Nanobody replacements against a Streptomyces oxidoreductase

Target, an oxidoreductase from Streptomyces: MIGQSEETAMTYRAYRRCPNCGDTMQDFRELEGDAEKAAAEEALRPVLEGHPFVAKDYHRCARPGCRRIQRKDHWRTGATLPEEY

Starting nanobody (numbered sequentially, not by an antibody scheme): QVQLQESGGGLVQPGGSLRLSCAASGFTFGDYPMSWVRQAPGEGREWVSYISSIDGSTYYADSVKGRFTIARDNVKNTLYLLMDSLKSDDTAVYYCARIDFDDDPNGKPRILTVWGQGTQVTVSS

The two are predicted to dock like this:
Amino acid sequence: MIGQSEETAMTYRAYRRCPNCGDTMQDFRELEGDAEKAAAEEALRPVLEGHPFVAKDYHRCARPGCRRIQRKDHWRTGATLPEEY
Amino acid sequence: QVQLQESGGGLVQPGGSLRLSCAASGFTFGDYPMSWVRQAPGEGREWVSYISSIDGSTYYADSVKGRFTIARDNVKNTLYLLMDSLKSDDTAVYYCARIDFDDDPNGKPRILTVWGQGTQVTVSS
């Protein structure tokens, strides 16, 4: 359907430090889909210290093969997704 | 001197309503995610509600969803919890919590919490 191109003009992108990529700056994307969000919650469980997982507070390194997820507002607070992701 | 002071608790009958307030001082209020957490006698702390610092999105535990509303007023530096349709199971001390992040370069990453002193909510006939 036409008009979708204008709805996608606000694509989320963030350029942040990634510890899994040698502390280089990488593009980060939103978490996508229920499976990735569930894997992120599990990987973050030791970091969360009993606080709830809120998927929109986190983003994922977009470099192919990188599995880093971290808080949008605090790059050090993060985890690595399982290898199948 | 980070301070969080809850108020607005009290005794209420089942089905009643209360509004809790958490006055914040000593920090830039809008920069931190905030939560309400409650603790019933003899139980551990239970997360109730959360408001994101990133986009203001709100989240609720299933046990309170549809009955409780979290809100923040960045002008008054105050966090609110509006509680409707209260049940006896809601009886607890309610804490305001600021969500912090451990920046110690020598430590493992983890979320930290700054707690208020709590306000008692009692739901009883």

All structures and outcomes here were predicted by a model, and none was measured.

1. I54T, in the binder's CDR2, reduced predicted binding relative to the starting design, which remained the running best. Ile54 had rested against target Asp57, Lys72 and Asp73, and the mutant could not be placed reliably on the target. Threonine is smaller and more polar, so it may have covered the carbon portions of those charged side chains less well.

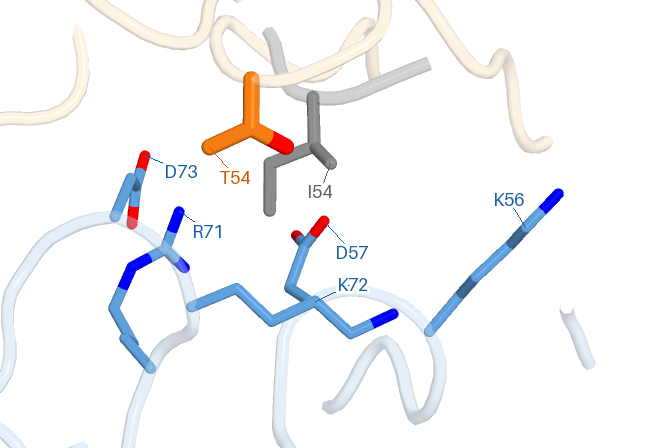
I54T beside target Asp57, Lys72 and Asp73, with the old side chain in gray, the new one in orange and target residues in blue. In every panel, a dashed line is a polar contact in that particular model; the text follows the consensus of the predictions, so the two can differ.

2. T113N, in CDR3, left predicted binding about the same and was not kept. Thr113 had both hydrogen-bonded to target His51 and packed against it. Asparagine preserved only the hydrogen bond, suggesting that the packing at this position added little.

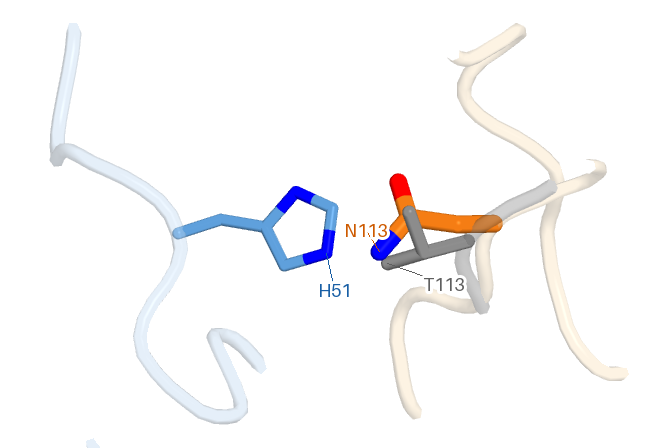
T113N next to target His51.

3. With Y50M, in CDR2, predicted affinity fell. Tyr50 had lain against target Pro52, Val54 and Asp57 and formed a hydrogen bond to Asp57. No dependable binding arrangement emerged for the mutant. Methionine is hydrophobic but has neither a flat ring nor a hydroxyl, and either loss could have mattered.

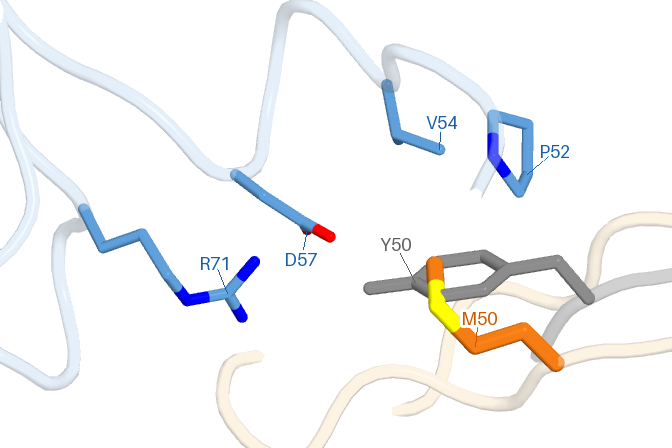
Y50M with target Pro52, Val54, Asp57 and Arg71.

4. P33W+Y50R, in CDR1 and CDR2, was expected to hurt binding. Binder Pro33 had only grazed target Arg71 and Asp73, while Tyr50 had covered target Pro52, Val54 and Asp57. The mutant's position on the target was uncertain. Tryptophan may have crowded the site, or arginine may have been a poor substitute for the tyrosine ring, but their effects could not be separated.

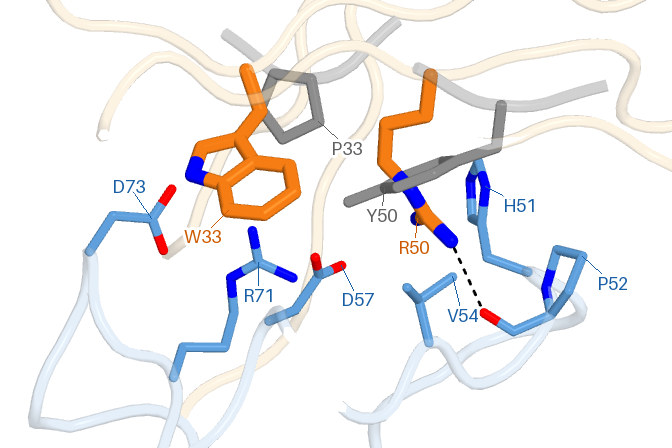
P33W+Y50R among target His51, Pro52, Val54, Asp57, Arg71 and Asp73.

5. S53K, in CDR2, made no appreciable difference to predicted binding and was not retained. Serine's hydrogen bond to target Asp73 gave way to packing between lysine and the same residue. Although their charges are opposite, no salt bridge appeared.

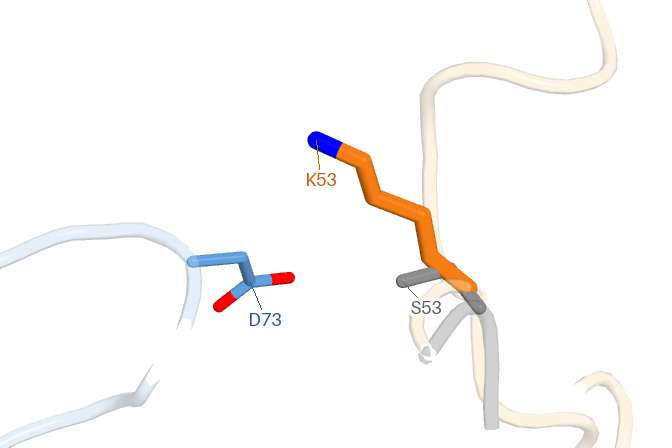
S53K beside target Asp73.

6. Y50E lowered predicted affinity. The model gave no trustworthy placement for this mutant. Glutamate would remove the ring that lay on target Pro52 and Val54 and bring a negative charge near target Asp57. Because neutral methionine also fared worse, loss of the tyrosine was a simpler explanation than repulsion alone.

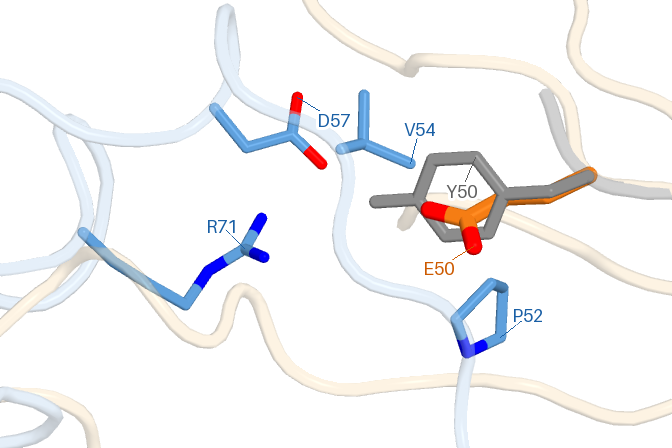
Y50E laid onto the earlier design's pose, with target Pro52, Val54, Asp57 and Arg71.

7. P33T+D100S, in CDR1 and CDR3, improved predicted binding and became the running best. Thr33 brushed target Arg71 and Asp73 as proline had, and neither residue at position 100 made lasting contact. Elsewhere, binder Trp47 gained a hydrogen bond to the backbone of target Gly50, and both Trp47 and binder Tyr50 settled against target His51. Binder Ser53 lost its hydrogen bond to target Asp73. The pair may have shifted how the nanobody sat, though neither replacement could be credited alone.

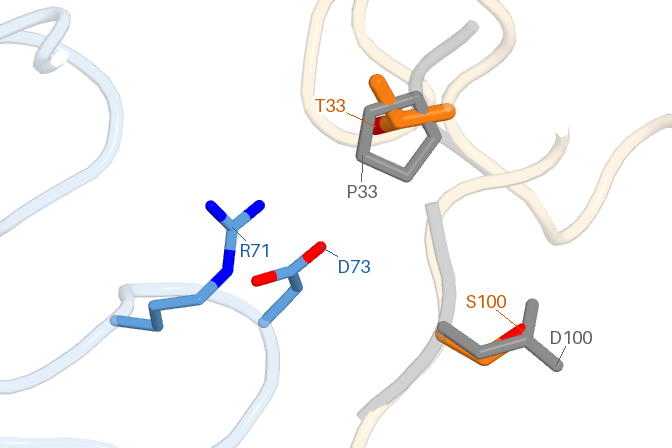
P33T+D100S with target Arg71 and Asp73.

8. After G30S, in CDR1, predicted binding was essentially unchanged, and the running best stood. Neither glycine nor serine engaged the target consistently, so the added hydroxyl apparently had no partner across the interface.

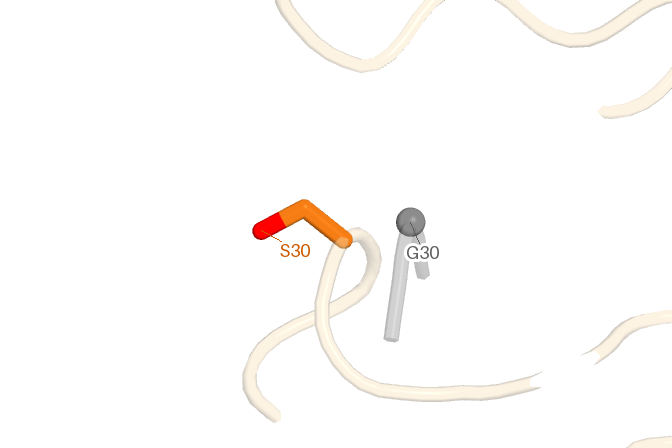
G30S, with no target residue near enough to draw.

9. Predicted affinity rose with P105D, in CDR3, and the replacement was carried forward. Pro105 had lightly touched target Arg76, whereas Asp105 had no persistent contact. However, binder Asp103 gained a salt bridge to Arg76, and binder Pro109 came against target Thr77. In CDR2, Tyr50 lost its hydrogen bond and packing with target Asp57, Tyr59 left target Val54, and Asp55 ended up near the like-charged Asp57. Removing a rigid proline may have let CDR3 fit well enough to outweigh those changes.

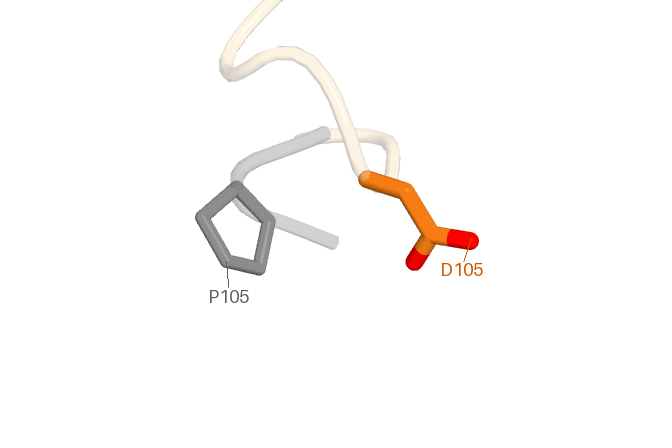
P105D, with the old binder laid onto the new pose and no target residue close enough to draw.

10. I54H+G107Q, in CDR2 and CDR3, sharply reduced predicted binding. His54 kept isoleucine's contact with target Lys72 but not those with Asp57 and Asp73. Gly107 had made a backbone hydrogen bond to target Arg76, while Gln107 made no stable contact. The salt bridge from binder Asp103 to Arg76 also disappeared, as did the hydrogen bond from binder Ser52 to target Asp57. Gains elsewhere, including a restored hydrogen bond from binder Tyr50 to Asp57, evidently did not compensate. Both replacements may have contributed.

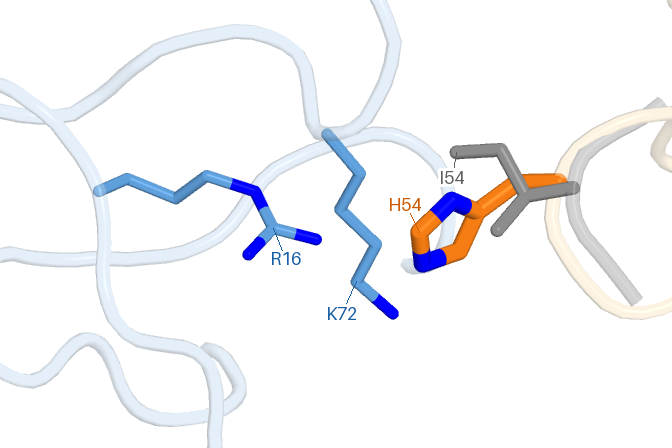
I54H with target Arg16 and Lys72, the old binder laid onto the new pose.

11. I54R was expected to hurt binding. Like histidine, arginine packed only against target Lys72, giving up Asp57 and Asp73, and it formed no salt bridge with either aspartate. Binder Asp55 no longer sat close to target Asp57, but that was not enough. Together with the threonine result, this suggested that isoleucine's nonpolar shape suited the site despite the surrounding charges.

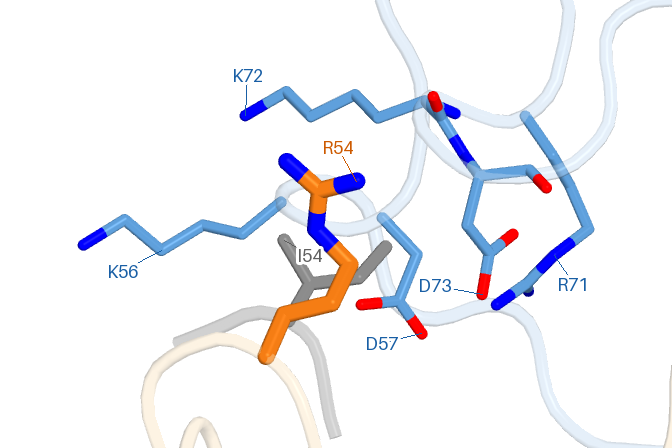
I54R among target Lys56, Asp57, Arg71, Lys72 and Asp73.

12. L112T, in CDR3, raised predicted affinity and joined the running best. Neither leucine nor threonine was in regular contact with the target, and no interactions were gained or lost elsewhere. The contacts did not explain this result.

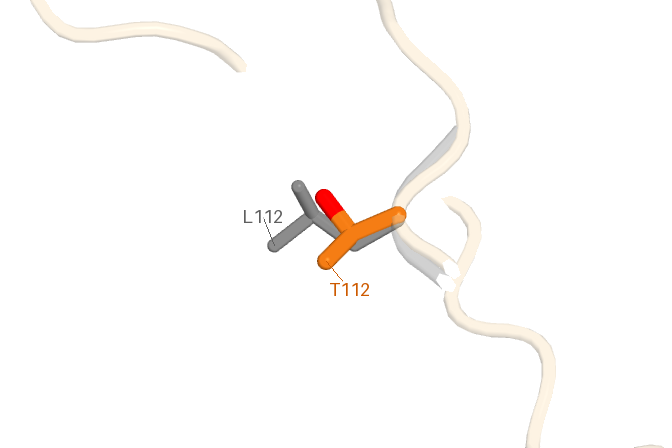
L112T, with no target residue within drawing distance.

13. G30S, tried on the updated running best, again left predicted binding about level and was not adopted. Position 30 still had no sustained contact with the target as either glycine or serine.

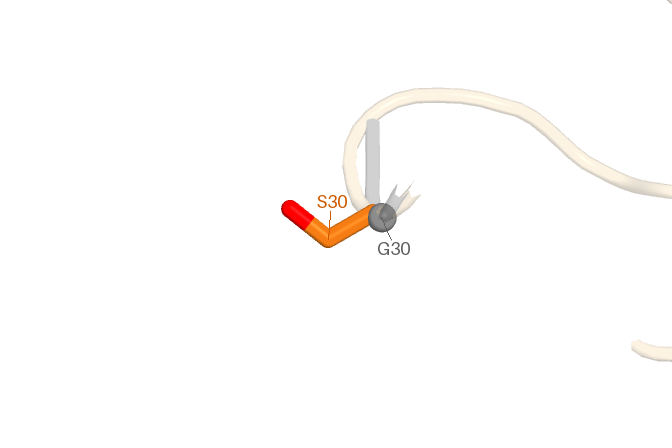
G30S in close-up, with no target residue close enough to show.

14. With I111N, in CDR3, predicted affinity fell steeply. Ile111 had nestled against target Leu48, Glu49 and His51, where a helix runs into a loop, and the mutant could not be positioned with confidence. Asparagine is similar in size but polar, so it probably removed an important hydrophobic contact and offered an amide that would be costly to bury.

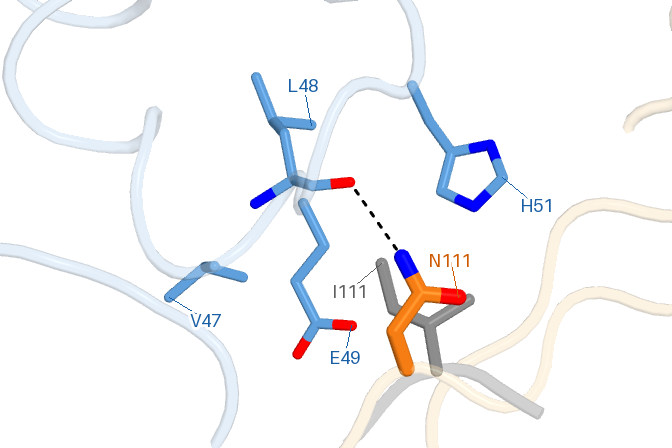
I111N beside target Val47, Leu48, Glu49 and His51.

15. S53G had little effect on predicted binding and was not kept. By this stage Ser53 only skimmed target Asp73, and glycine made no consistent contact. Since lysine had also been tolerated, this side chain appeared to contribute little.

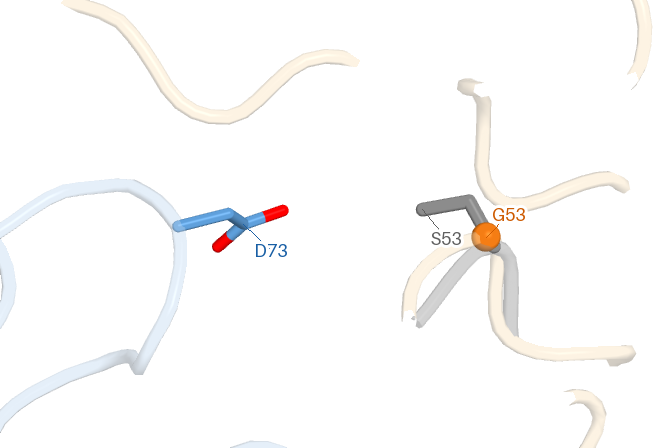
S53G near target Asp73.

16. Predicted binding was reduced by I99M, in CDR3. Methionine lay against target His51 as isoleucine had, but other contacts shifted. Binder Tyr50 lost its hydrogen bond and packing with His51, instead touching target Val54 and bonding to target Asp57. Binder Ile111 lost contact with target Glu49, while binder Thr113 gained a hydrogen bond to His51. The longer, more flexible side chain may have disturbed the fit around the histidine.

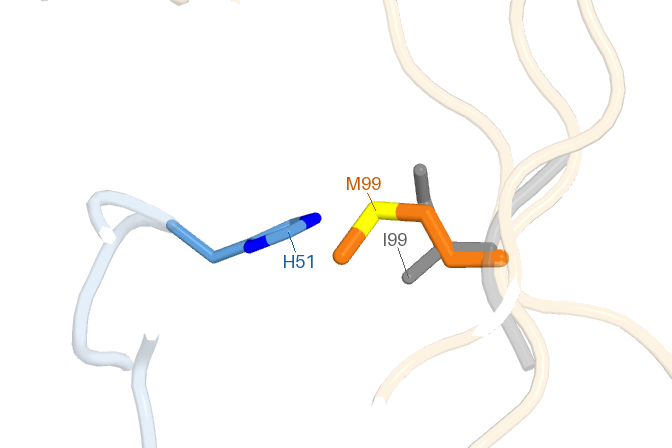
I99M next to target His51.

17. F101Q, in CDR3, lowered predicted affinity. Phe101 had rested on target Arg71 and made a backbone hydrogen bond to target His74. Glutamine touched both residues but lacked that bond. An aromatic ring may have given arginine a broader surface to lie against while holding the binder's backbone in place.

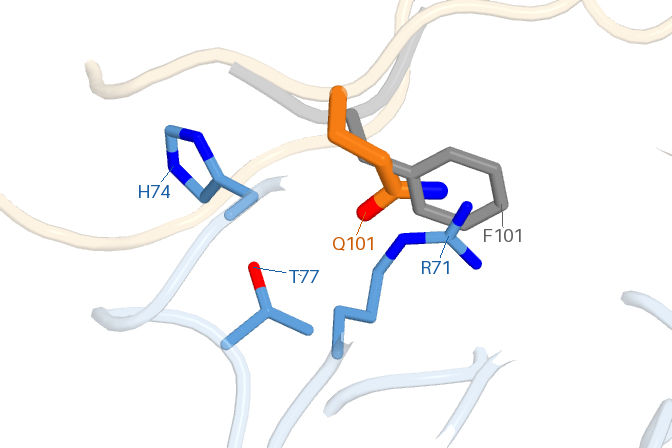
F101Q with target Arg71, His74 and Thr77.

18. D55N, in CDR2, left predicted binding effectively unchanged and was not carried forward. Asp55 had been near the negative charge of target Asp57, whereas neutral asparagine made only glancing contact with target Lys56, Asp57 and Lys72. The apparent repulsion had probably cost little.

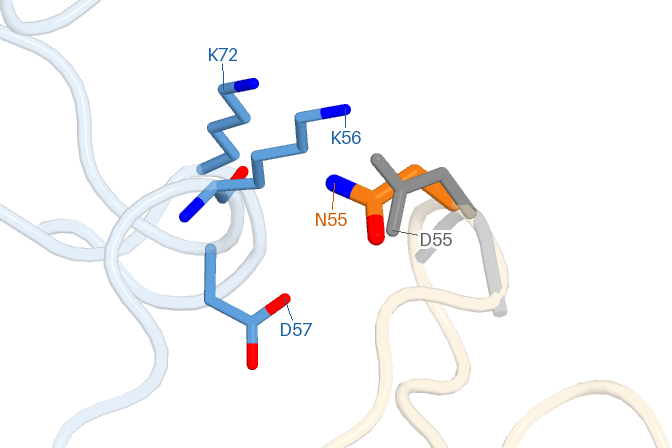
D55N near target Lys56, Asp57 and Lys72.

The best design overall was mutant 12, which carried P33T+D100S+P105D+L112T. Its predicted binding was greatly improved over the start, although confidence in the modelled interface was only moderate.

Final sequence: QVQLQESGGGLVQPGGSLRLSCAASGFTFGDYTMSWVRQAPGEGREWVSYISSIDGSTYYADSVKGRFTIARDNVKNTLYLLMDSLKSDDTAVYYCARISFDDDDNGKPRITTVWGQGTQVTVSS

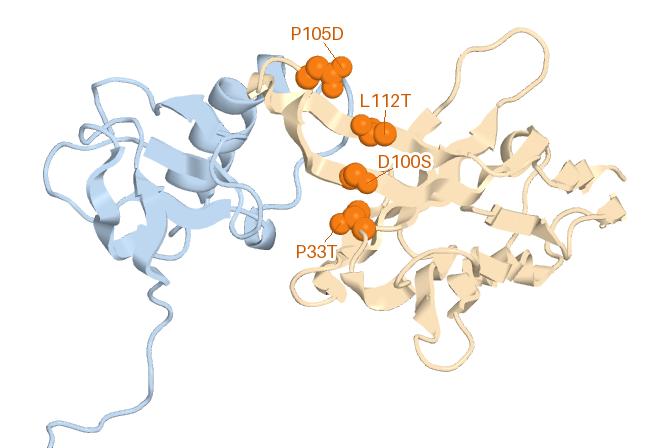
The whole final complex, with the target in pale blue, the binder in pale orange and the side chains that differ from the start as orange spheres.

The predictions favored a binder that surrounded target His51 and Pro52 with aromatic and branched hydrophobic side chains. In the final design, binder Trp47 and Tyr50 contacted both, Tyr59 met Pro52, Ile99 met His51, and Ile111 spanned target Leu48, Glu49 and His51. Tyrosine at binder position 50 and isoleucine at 99 and 111 were preferred to every alternative tried, while Trp47 and Tyr59 were never varied. Nonpolar side chains were also favored against charged parts of the target, with binder Ile54 on Asp57, Lys72 and Asp73, and binder Phe101 on Arg71.

Polar contacts completed the modelled interface. Binder Ser52 hydrogen-bonded to target Asp57, binder Asp103 and the backbone of Asp102 bonded to target His74, and Asp103 formed a salt bridge with target Arg76.

The predicted gains came from replacements with little or no direct target contact, mostly in CDR3, while those tried at binder positions 30, 53, 55 and 113 were about neutral. The predictions thus favored keeping the central contacts and varying the loop residues around them. They argued against polar or charged replacements for Tyr50, Ile54, Phe101 or Ile111, and against methionine at positions 50 and 99.